Mutating an antibody Fv against a BcepMu gp16 family protein

The target was a phage-associated protein of the BcepMu gp16 family from Erythrobacteraceae, possibly a single domain of it: MDPCKSELEGSDSLLRKVRGDFIRQGTTLAEWCRSNNLDPANAHRILRGQRNGPLARKKRMEIARASGSHRS

The starting Fv, numbered sequentially along each chain: VH: EVQLVQSGAEVKKPGSSVKVSCKASGGSSRYNFLSWVRQAPGQGLEWMGGYYPADGVANYAQKFQGRVTITADESTSTAYMELSSLRSEDTAVYYCARSDFIGVDGIWLFYGALGYWGQGTLVTVSS VL: DIQMTQSPSSLSASVGDRVTITCRASQSVYDLLNWYQQKPGKAPKLLIYDATSLQSGVPSRFSGSGSGTDFTLTISSLQPEDFATYYCQQYDDFPWTFGQGTKLEIK

A model of the two together, with the target as the first chain:
């Protein structure tokens, strides 16, 4: 069972995992942000949990799924 | 601990290719990001590219795109960097270096710092 | 490419001195900045990772500070073995890039 399918908590660990998973794909979080018109500073805040409103939580899940850090 | 041992020095002519090897001991290459970094005589450090062996995906600095290929053989824990169409300005010491993924609570955390370096391989390009 | 500019390019100091070396990124690299030491004929050695974290086995006289675009490496009391070239390096985006180096010489 995926423990956090609908809710993904931000943390430094999540940021490191997401960044690492993009690296494994041969790209970076920075590049993904450029391709998706997302401010990378905001992406860092979202993944670390420094932004945690409803839109930030939705974006956090989107980024995690794009990196492969969160499945389904 | 982790030790990276590189192949020996080479002397090459312009227009040829060189392939430098980097053998790892004491760790699994599947969970590491391997970079190649060069340093021309008296100059600074220049990242050439990096490779994640498990998925076979590389990223190369644009300056070297089309001339550099990074590969690995997991059965021998050996990575390779091949640089083609050599020029005199490619004379440098070539280093392999590793960034680690560290497992914590069932997840892999990426640390982009190059914590392990090979001893360097001098490649001299002269006519 | 993210450009990393170190200051000074070289400096002379005496044993016991407090030394400060700076690194400026052309755009924010957050805390994704590492410091390396290199002695002649040897591979670089990691000192500080992620701007402020001391690598295992590195003496506590080394410290790192900063975030965003401005970073500092400090040696609190210079020792004879600290005369070397120091490099900063960002890993926020590819290509990963190094500063041009700071050569620390004995005065």
């Amino acid at each position: 069972m995926d423990p956090c399918k609908s809710e993904l908590e931000g943390s430094d660990s999540l940021l490191r995992k997401v960044r690492g998973d993009f690296i494994r794909q041969g790209t970076t979080l920075a590049e993904w942000c450029r391709s998706n018109n997302l401010d990378p500073a905001n992406a860092h805040r979202i993944l670390r949990g420094q932004r945690n409103g409803p839109l930030a939580r939705k974006k956090r899940m989107e980024i995690a799924r794009a990196s492969g850090s969160h499945r389904s | 601990e982790v030790q990276l041992v590189q192949s020996g020095a080479e002397v090459k002519k312009p227009g040829s290719s060189v392939k430098v090897s980097c053998k790892a001991s004491g760790g699994s290459s599947r969970y590491n990001f391997l970079s190649w970094v060069r340093q021309a005589p008296g100059q600074g450090l220049e990242w050439m590219g990096g490779y994640y062996p498990a998925d076979g995906v590389a990223n190369y600095a644009q300056k070297f795109q089309g001339r550099v290929t990074i590969t690995a053989d997991e059965s021998t824990s050996t990575a390779y960097m091949e640089l083609s169409s050599l020029r005199s300005e490619d004379t440098a010491v070539y280093y392999c270096a590793r960034s680690d993924f560290i497992g914590v609570d069932g997840i892999w955390l990426f640390y982009g710092a190059l914590g392990y370096w090979g001893q360097g391989t001098l490649v001299t390009v002269s006519s | 490419d993210i450009q990393m500019t170190q200051s000074p390019s070289s400096l002379s100091a005496s044993v016991g001195d407090r030394v400060t070396i700076t690194c400026r990124a052309s755009q924010s690299v957050y805390d994704l900045l590492n410091w390396y030491q290199q002695k002649p004929g040897k591979a670089p050695k990691l000192l500080i990772y992620d701007a402020t974290s001391l690598q295992s086995g590195v003496p506590s006289r080394f410290s790192g500070s900063g975030s965003g675009t401005d970073f500092t490496l400090t040696i609190s009391s210079l020792q004879p073995e600290d005369f070397a070239t120091y490099y900063c390096q960002q890993y926020d985006d590819f290509p990963w890039t190094f500063g041009q180096g700071t050569k620390l010489e004995i005065k």

Nothing here was measured: the structures are models, and every effect on binding is a computational judgment of the predicted interface.

Step 1 combined heavy F110I with light Y91D and F94E, and ranked far lower than the start. Heavy Phe110 had rested against target Gly20 and Ile23, and light Phe94 against target Ile23, Thr27 and Thr28. Light Tyr91 had made a backbone hydrogen bond with target Arg19. The variant could not be placed reliably. Removing aromatic cover from Ile23 and putting a charge beside it is a plausible cause, though the mutations were not separated.

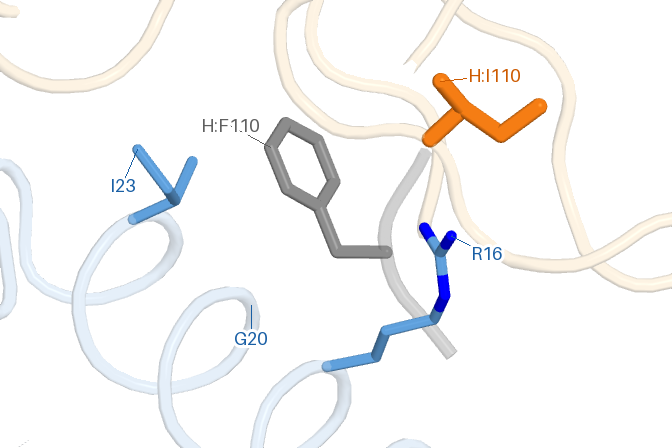
Heavy F110I laid onto the earlier pose by target Arg16, Gly20 and Ile23, with the old side chain gray, the new one orange and target residues blue. Here and below, any dashes link polar atoms that lie close in one sampled model; the text follows the consensus of the predictions, so the two can differ.

Step 2 made light Y30F and D92E, and predicted affinity rose. In CDR-L1, Phe30 gave up the tyrosine's hydrogen bond to the target Ala41 backbone, but kept contact with Ala41 and His44 and added Pro40, a largely nonpolar patch suited to a plain ring. In CDR-L3, Glu92 lost the aspartate's salt bridge and backbone hydrogen bond with target Arg19 and only brushed the target. The contacts do not readily explain the gain. This became the working design.

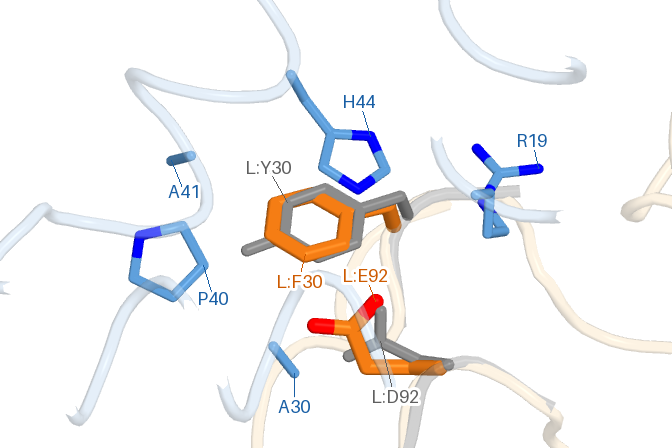
Light Y30F and D92E with target Arg19, Ala30, Pro40, Ala41 and His44.

With heavy F101V and light F30E and Y91F in step 3, the modelled interface deteriorated sharply. Heavy Phe101, in CDR-H3, had covered target Gly20 and Arg24, whereas the smaller valine made no lasting contact. Light Glu30 kept target Ala41 and His44 but lost Pro40. Light Phe91 regained a backbone hydrogen bond to target Arg19, while heavy Asn59 lost its bond to target Gly26. The lost packing may have contributed.

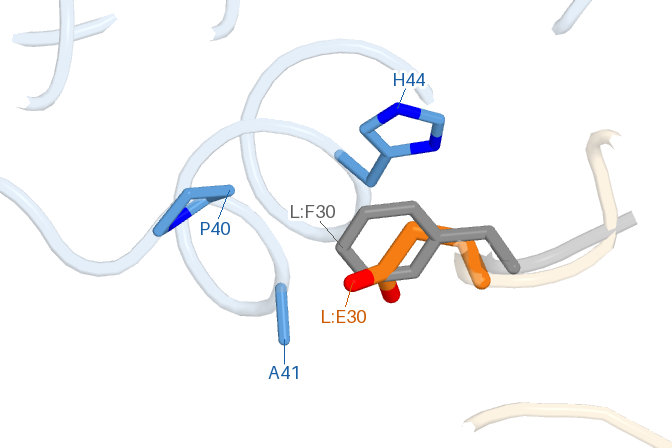
Light F30E with target Pro40, Ala41 and His44.

Step 4, heavy D55T and N59Y in CDR-H2, ranked much lower. Asp55 had formed a salt bridge with target Arg24, which neutral threonine replaced with a hydrogen bond to that residue's backbone. Asn59 had hydrogen bonded to the target Gly26 backbone, which the bulky tyrosine only grazed. CDR-H3 contacts also shifted, with heavy Trp108 taking over target Gly20 and Arg24 from heavy Phe101. Either lost polar contact could have mattered.

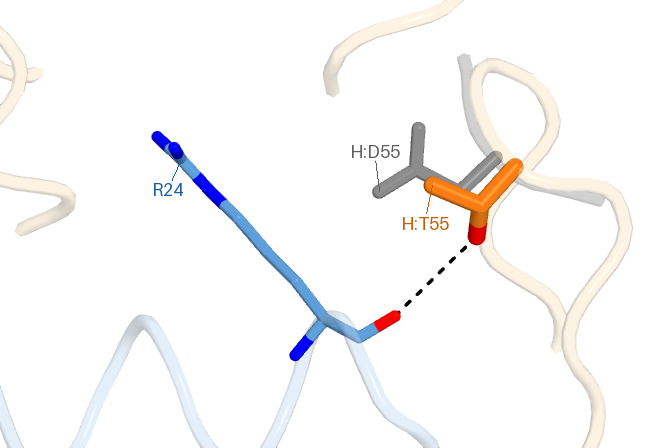
Heavy D55T with target Arg24.

Step 5 brought heavy Y52F and light D31L and L32I, and predicted affinity stayed about level. Heavy Phe52 still lay against target Arg24, without the tyrosine's hydrogen bond. Light Leu31 gave up the salt bridge to target Arg48, while light Ile32 kept target Arg19 and added His44. Either those polar contacts were dispensable or the changes offset each other. The working design was unchanged.

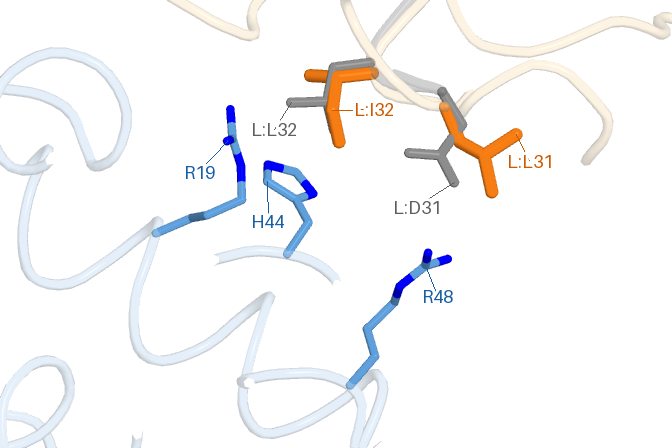
Light L32I and D31L with target Arg19, His44 and Arg48.

Heavy Y111S and light D93T, in step 6, made predicted affinity fall steeply. Heavy Tyr111 had leaned on target Arg16. Light Asp93 had hydrogen bonded to target Thr28, touched Ala30 and formed a salt bridge with Arg34. Serine lacks the ring and threonine the charge, but with no dependable model of the complex, the new contacts are unknown.

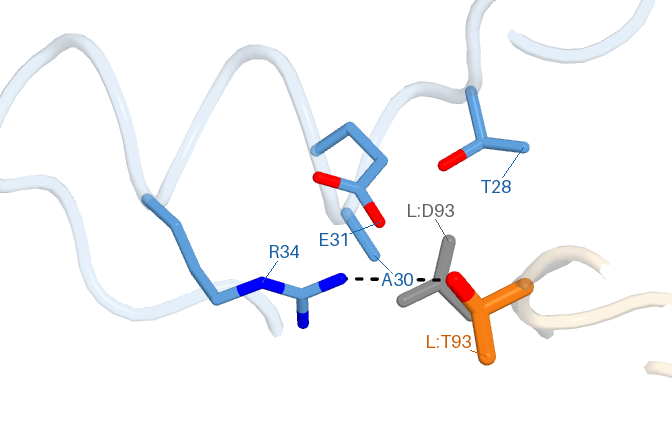
Light D93T with target Thr28, Ala30, Glu31 and Arg34.

Step 7 paired heavy F110R with light D93E and ranked far lower. Again the binding arrangement was uncertain. Heavy Arg110 would bring positive charge to a nonpolar spot near target Arg16 and Arg19. Light Glu93 kept its charge, but its extra length may not suit target Thr28 and Arg34. Each position had now featured in two large drops, always alongside other mutations.

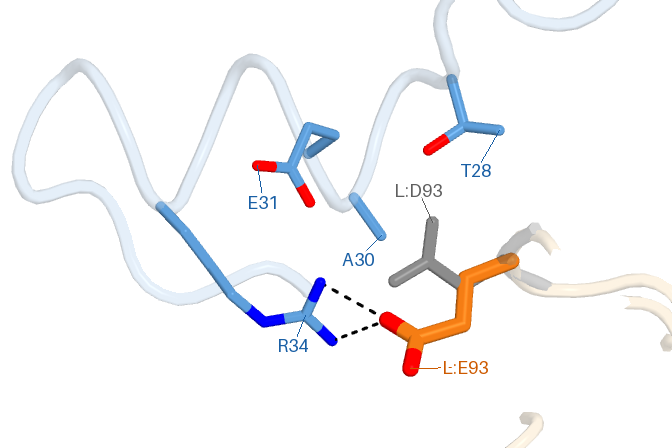
Light D93E with target Thr28, Ala30, Glu31 and Arg34.

In step 8, heavy F33W and Y52F with light Y91D improved the modelled interface. Light Tyr91 had only skimmed target Arg16 and Arg19, whereas Asp91 made a salt bridge and a backbone hydrogen bond with Arg19. Heavy Trp33, in CDR-H1, kept target Ile23 under a larger ring, and heavy Phe52 stayed against target Arg24 without a hydrogen bond. Heavy Phe110 also gained contact with Arg19.

Restoring a charge partner for Arg19 is an attractive explanation, but it was not isolated. Y91D had also been in step 1, which suggests that its companions or the earlier background caused that drop. All three mutations entered the working design.

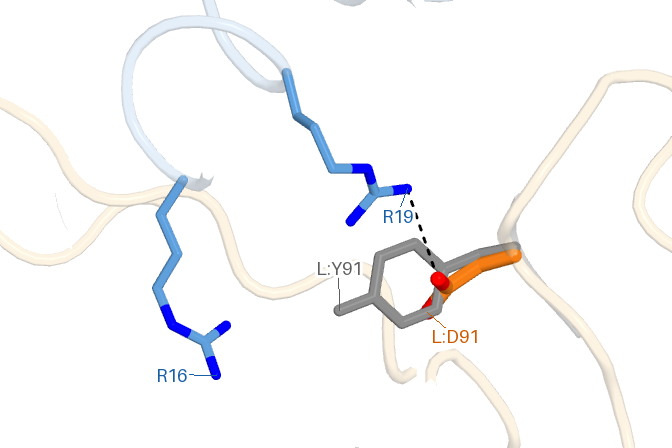
Light Y91D with target Arg16 and Arg19.

Step 9 tried heavy W33F and A113D with light E92D, and predicted affinity fell. Heavy Phe33 still met target Ile23, and heavy 113 had no stable target contact as either residue. The shorter light Asp92 no longer reached target Pro40 and did not recover its original salt bridge. Heavy Phe110 lost target Arg19. These small differences leave the cause unclear.

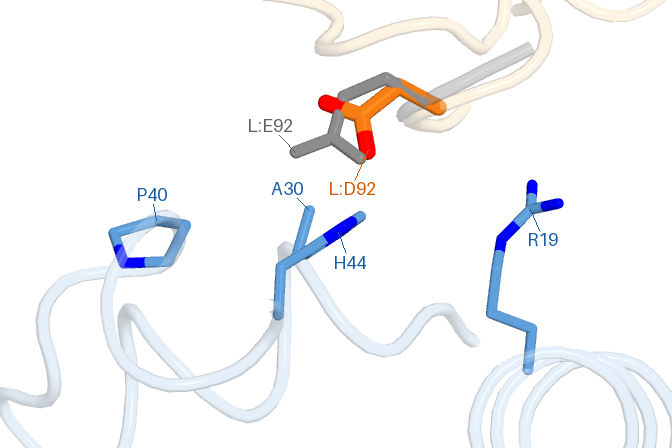
Light E92D with target Arg19, Ala30, Pro40 and His44.

The variant in step 10, heavy F52L and L109I, ranked lower. Leu52 still touched target Arg24, and Ile109 still touched target Ser13 and Arg16. However, neighboring heavy Phe110 lost a backbone hydrogen bond to Arg16 and its contact with Arg19. Isoleucine branches close to the main chain and may have nudged CDR-H3, although losing the ring at 52 could also have counted.

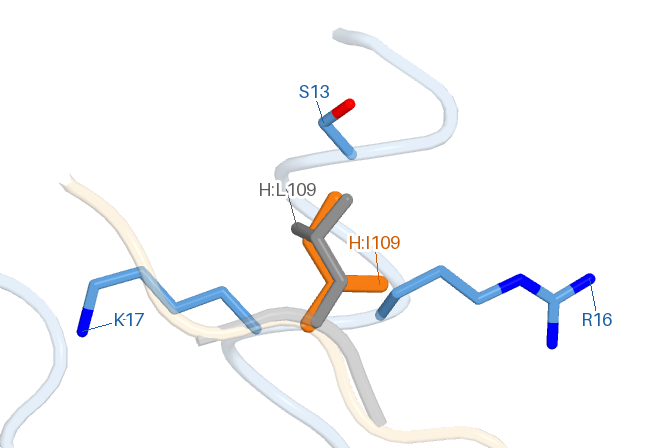
Heavy L109I with target Ser13, Arg16 and Lys17.

Step 11, heavy A58S and N59T, left the ranking essentially unchanged. Ala58 had made only glancing contact with target Gly26, and serine made none consistently. Thr59 preserved both the asparagine's packing against Gly26 and its hydrogen bond to that backbone, suggesting that another small polar side chain can do this job. Neither mutation was kept.

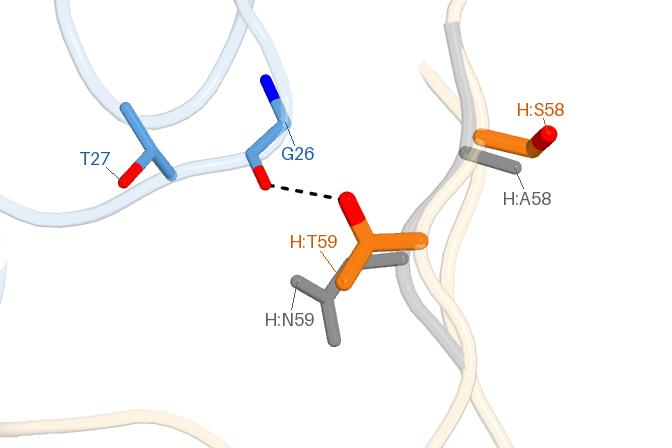
Heavy N59T and A58S with target Gly26 and Thr27.

After heavy F101L and light D31R in step 12, the modelled interface deteriorated. Heavy Leu101 lost the ring's contact with target Gly20, as valine had. Light Arg31 replaced a salt bridge to target Arg48 with a nearby like charge. Since leucine at light 31 was tolerated in step 5, any cost there probably came more from repulsion than from the missing bridge.

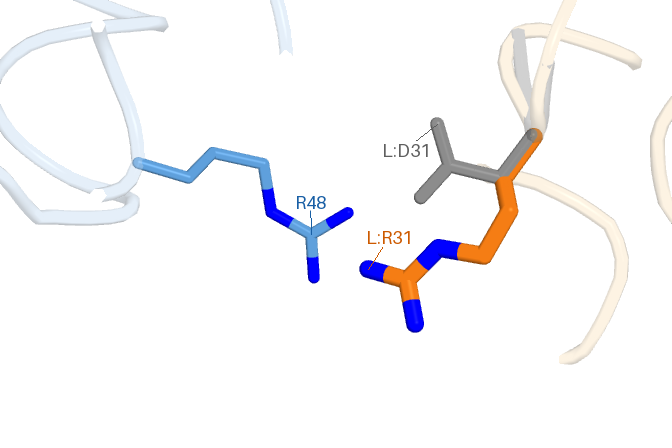
Light D31R with target Arg48.

Step 13 made heavy F52W and D55H with light D50Q, and predicted affinity dropped a long way. Heavy Trp52 remained against target Arg24, but heavy His55 lost the salt bridge to it. In CDR-L2, Gln50 traded the aspartate's salt bridge with target Arg16 for a hydrogen bond. Heavy Tyr111 gained a hydrogen bond to Arg16 while heavy Phe110 lost one. Stripping acidic partners from both arginines was probably costly.

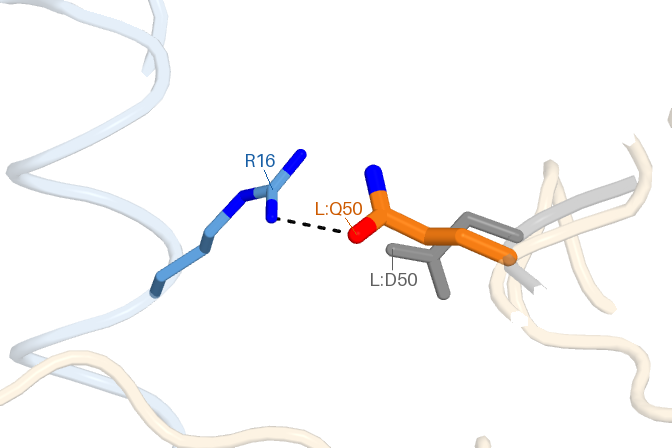
Light D50Q with target Arg16.

Step 14 restored starting residues through heavy F52Y and light F30Y and E92D, and ranked lower. Heavy Tyr52 regained its hydrogen bond to target Arg24, but heavy Asp55 and Val57 lost their contacts with that arginine, so the hydroxyl may have competed for it. Light Tyr30 touched the same target residues as the phenylalanine, and light Asp92 again fell short of target Pro40.

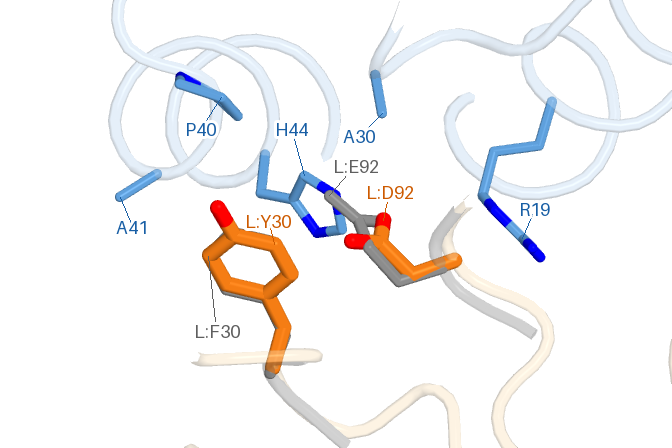
Light F30Y and E92D with target Arg19, Ala30, Pro40, Ala41 and His44.

Predicted affinity fell in step 15, with heavy Y111W and light L32F. Heavy Trp111 left target Arg16 for Ile23 and Arg24, and nearby heavy Phe101, Leu109 and Phe110 each lost contacts. Light Phe32 kept target Arg19 and added His44, and light Glu92 gained a salt bridge to Arg19. The larger rings seem to have disturbed the seating of CDR-H3 more than the new contacts could repay.

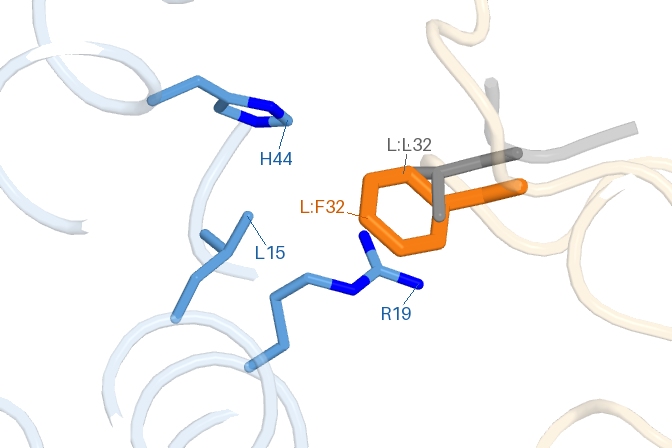
Light L32F with target Leu15, Arg19 and His44.

Step 16 introduced heavy D55M and light L32R, and the modelled interface deteriorated. Heavy Met55 only brushed target Arg24, with no salt bridge. Light Arg32 still lay against target Arg19 but put positive charge close to it and to Arg16. Light Glu92 gained a salt bridge to Arg19, while light Asp91 lost its backbone hydrogen bond there. Both mutations plausibly worsened the charge match.

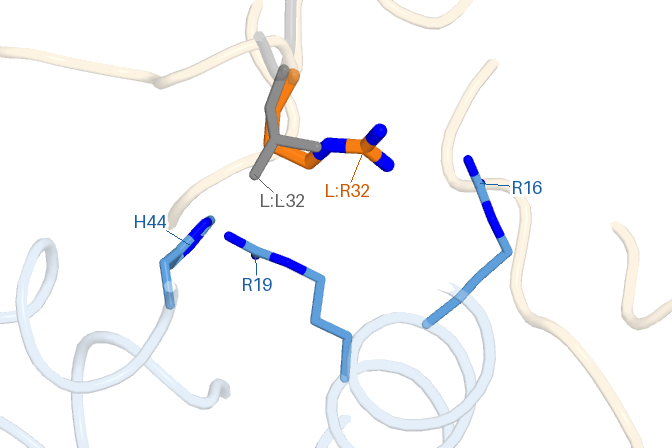
Light L32R with target Arg16, Arg19 and His44.

Step 17, heavy Y31F and light F30S, ranked about the same and was not carried forward. Heavy 31 only grazed target Arg24 with either ring. Light Ser30 kept target His44 but lost Pro40 and Ala41, while light Glu92 and Phe94 added contacts with target Ala30 and Gly26, respectively. A ring at light 30 therefore appears optional, which cautions against crediting it for step 2 or blaming its loss for step 3.

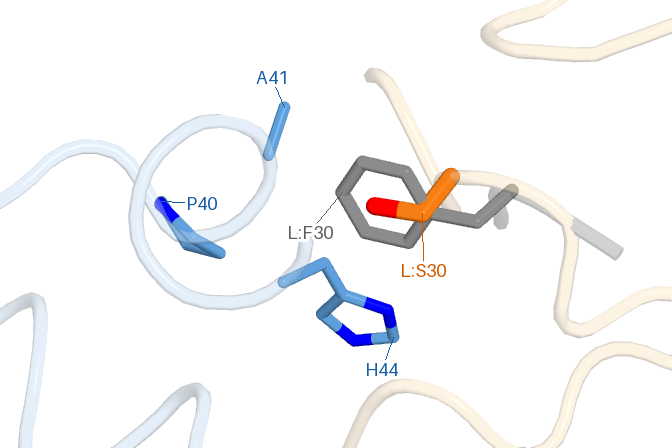
Light F30S with target Pro40, Ala41 and His44.

The best design was the one from step 8, carrying heavy F33W and Y52F and light Y30F, Y91D and D92E. It ranked far higher than the start and had a confidently predicted interface: VH: EVQLVQSGAEVKKPGSSVKVSCKASGGSSRYNWLSWVRQAPGQGLEWMGGYFPADGVANYAQKFQGRVTITADESTSTAYMELSSLRSEDTAVYYCARSDFIGVDGIWLFYGALGYWGQGTLVTVSS VL: DIQMTQSPSSLSASVGDRVTITCRASQSVFDLLNWYQQKPGKAPKLLIYDATSLQSGVPSRFSGSGSGTDFTLTISSLQPEDFATYYCQQDEDFPWTFGQGTKLEIK

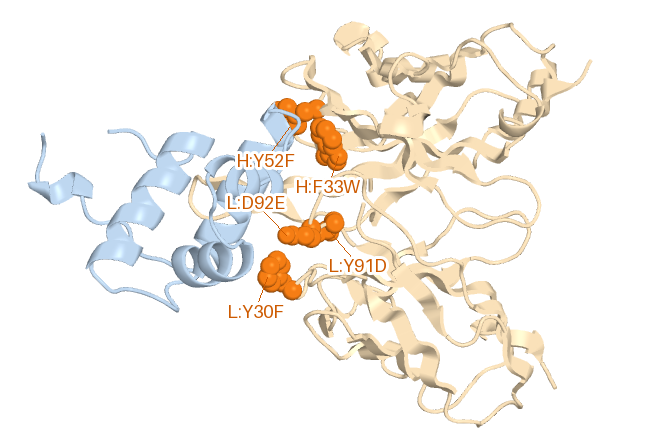
The final complex, with the target pale blue, the binder pale orange and side chains that differ from the start as orange spheres.

The predictions favor a binder that meets this target's arginines with acids: heavy Asp55 for Arg24, light Asp50 for Arg16, light Asp91 for Arg19 and light Asp93 for Arg34. Light Asp31, opposite Arg48, looked more expendable. They also favor aromatic cover over target Gly20 and Ile23, from heavy Trp33, Phe101 and Phe110 and light Phe94. Heavy Leu109 and Tyr111 suit target Arg16, and heavy Phe52 suits Arg24. Target Gly26 takes a small hydrogen bonding partner, Asn or Thr, at heavy 59. Light 92 fared better as Glu than Asp, while light 30 accepted Phe or Ser and light 32 Leu or Ile.

The predictions argue against positive charge near the target's arginines, neutral replacements at heavy 55, smaller side chains at heavy 101, and reshaping heavy 109 to 111. Because every step changed several residues, these preferences are inferred from combinations of mutations.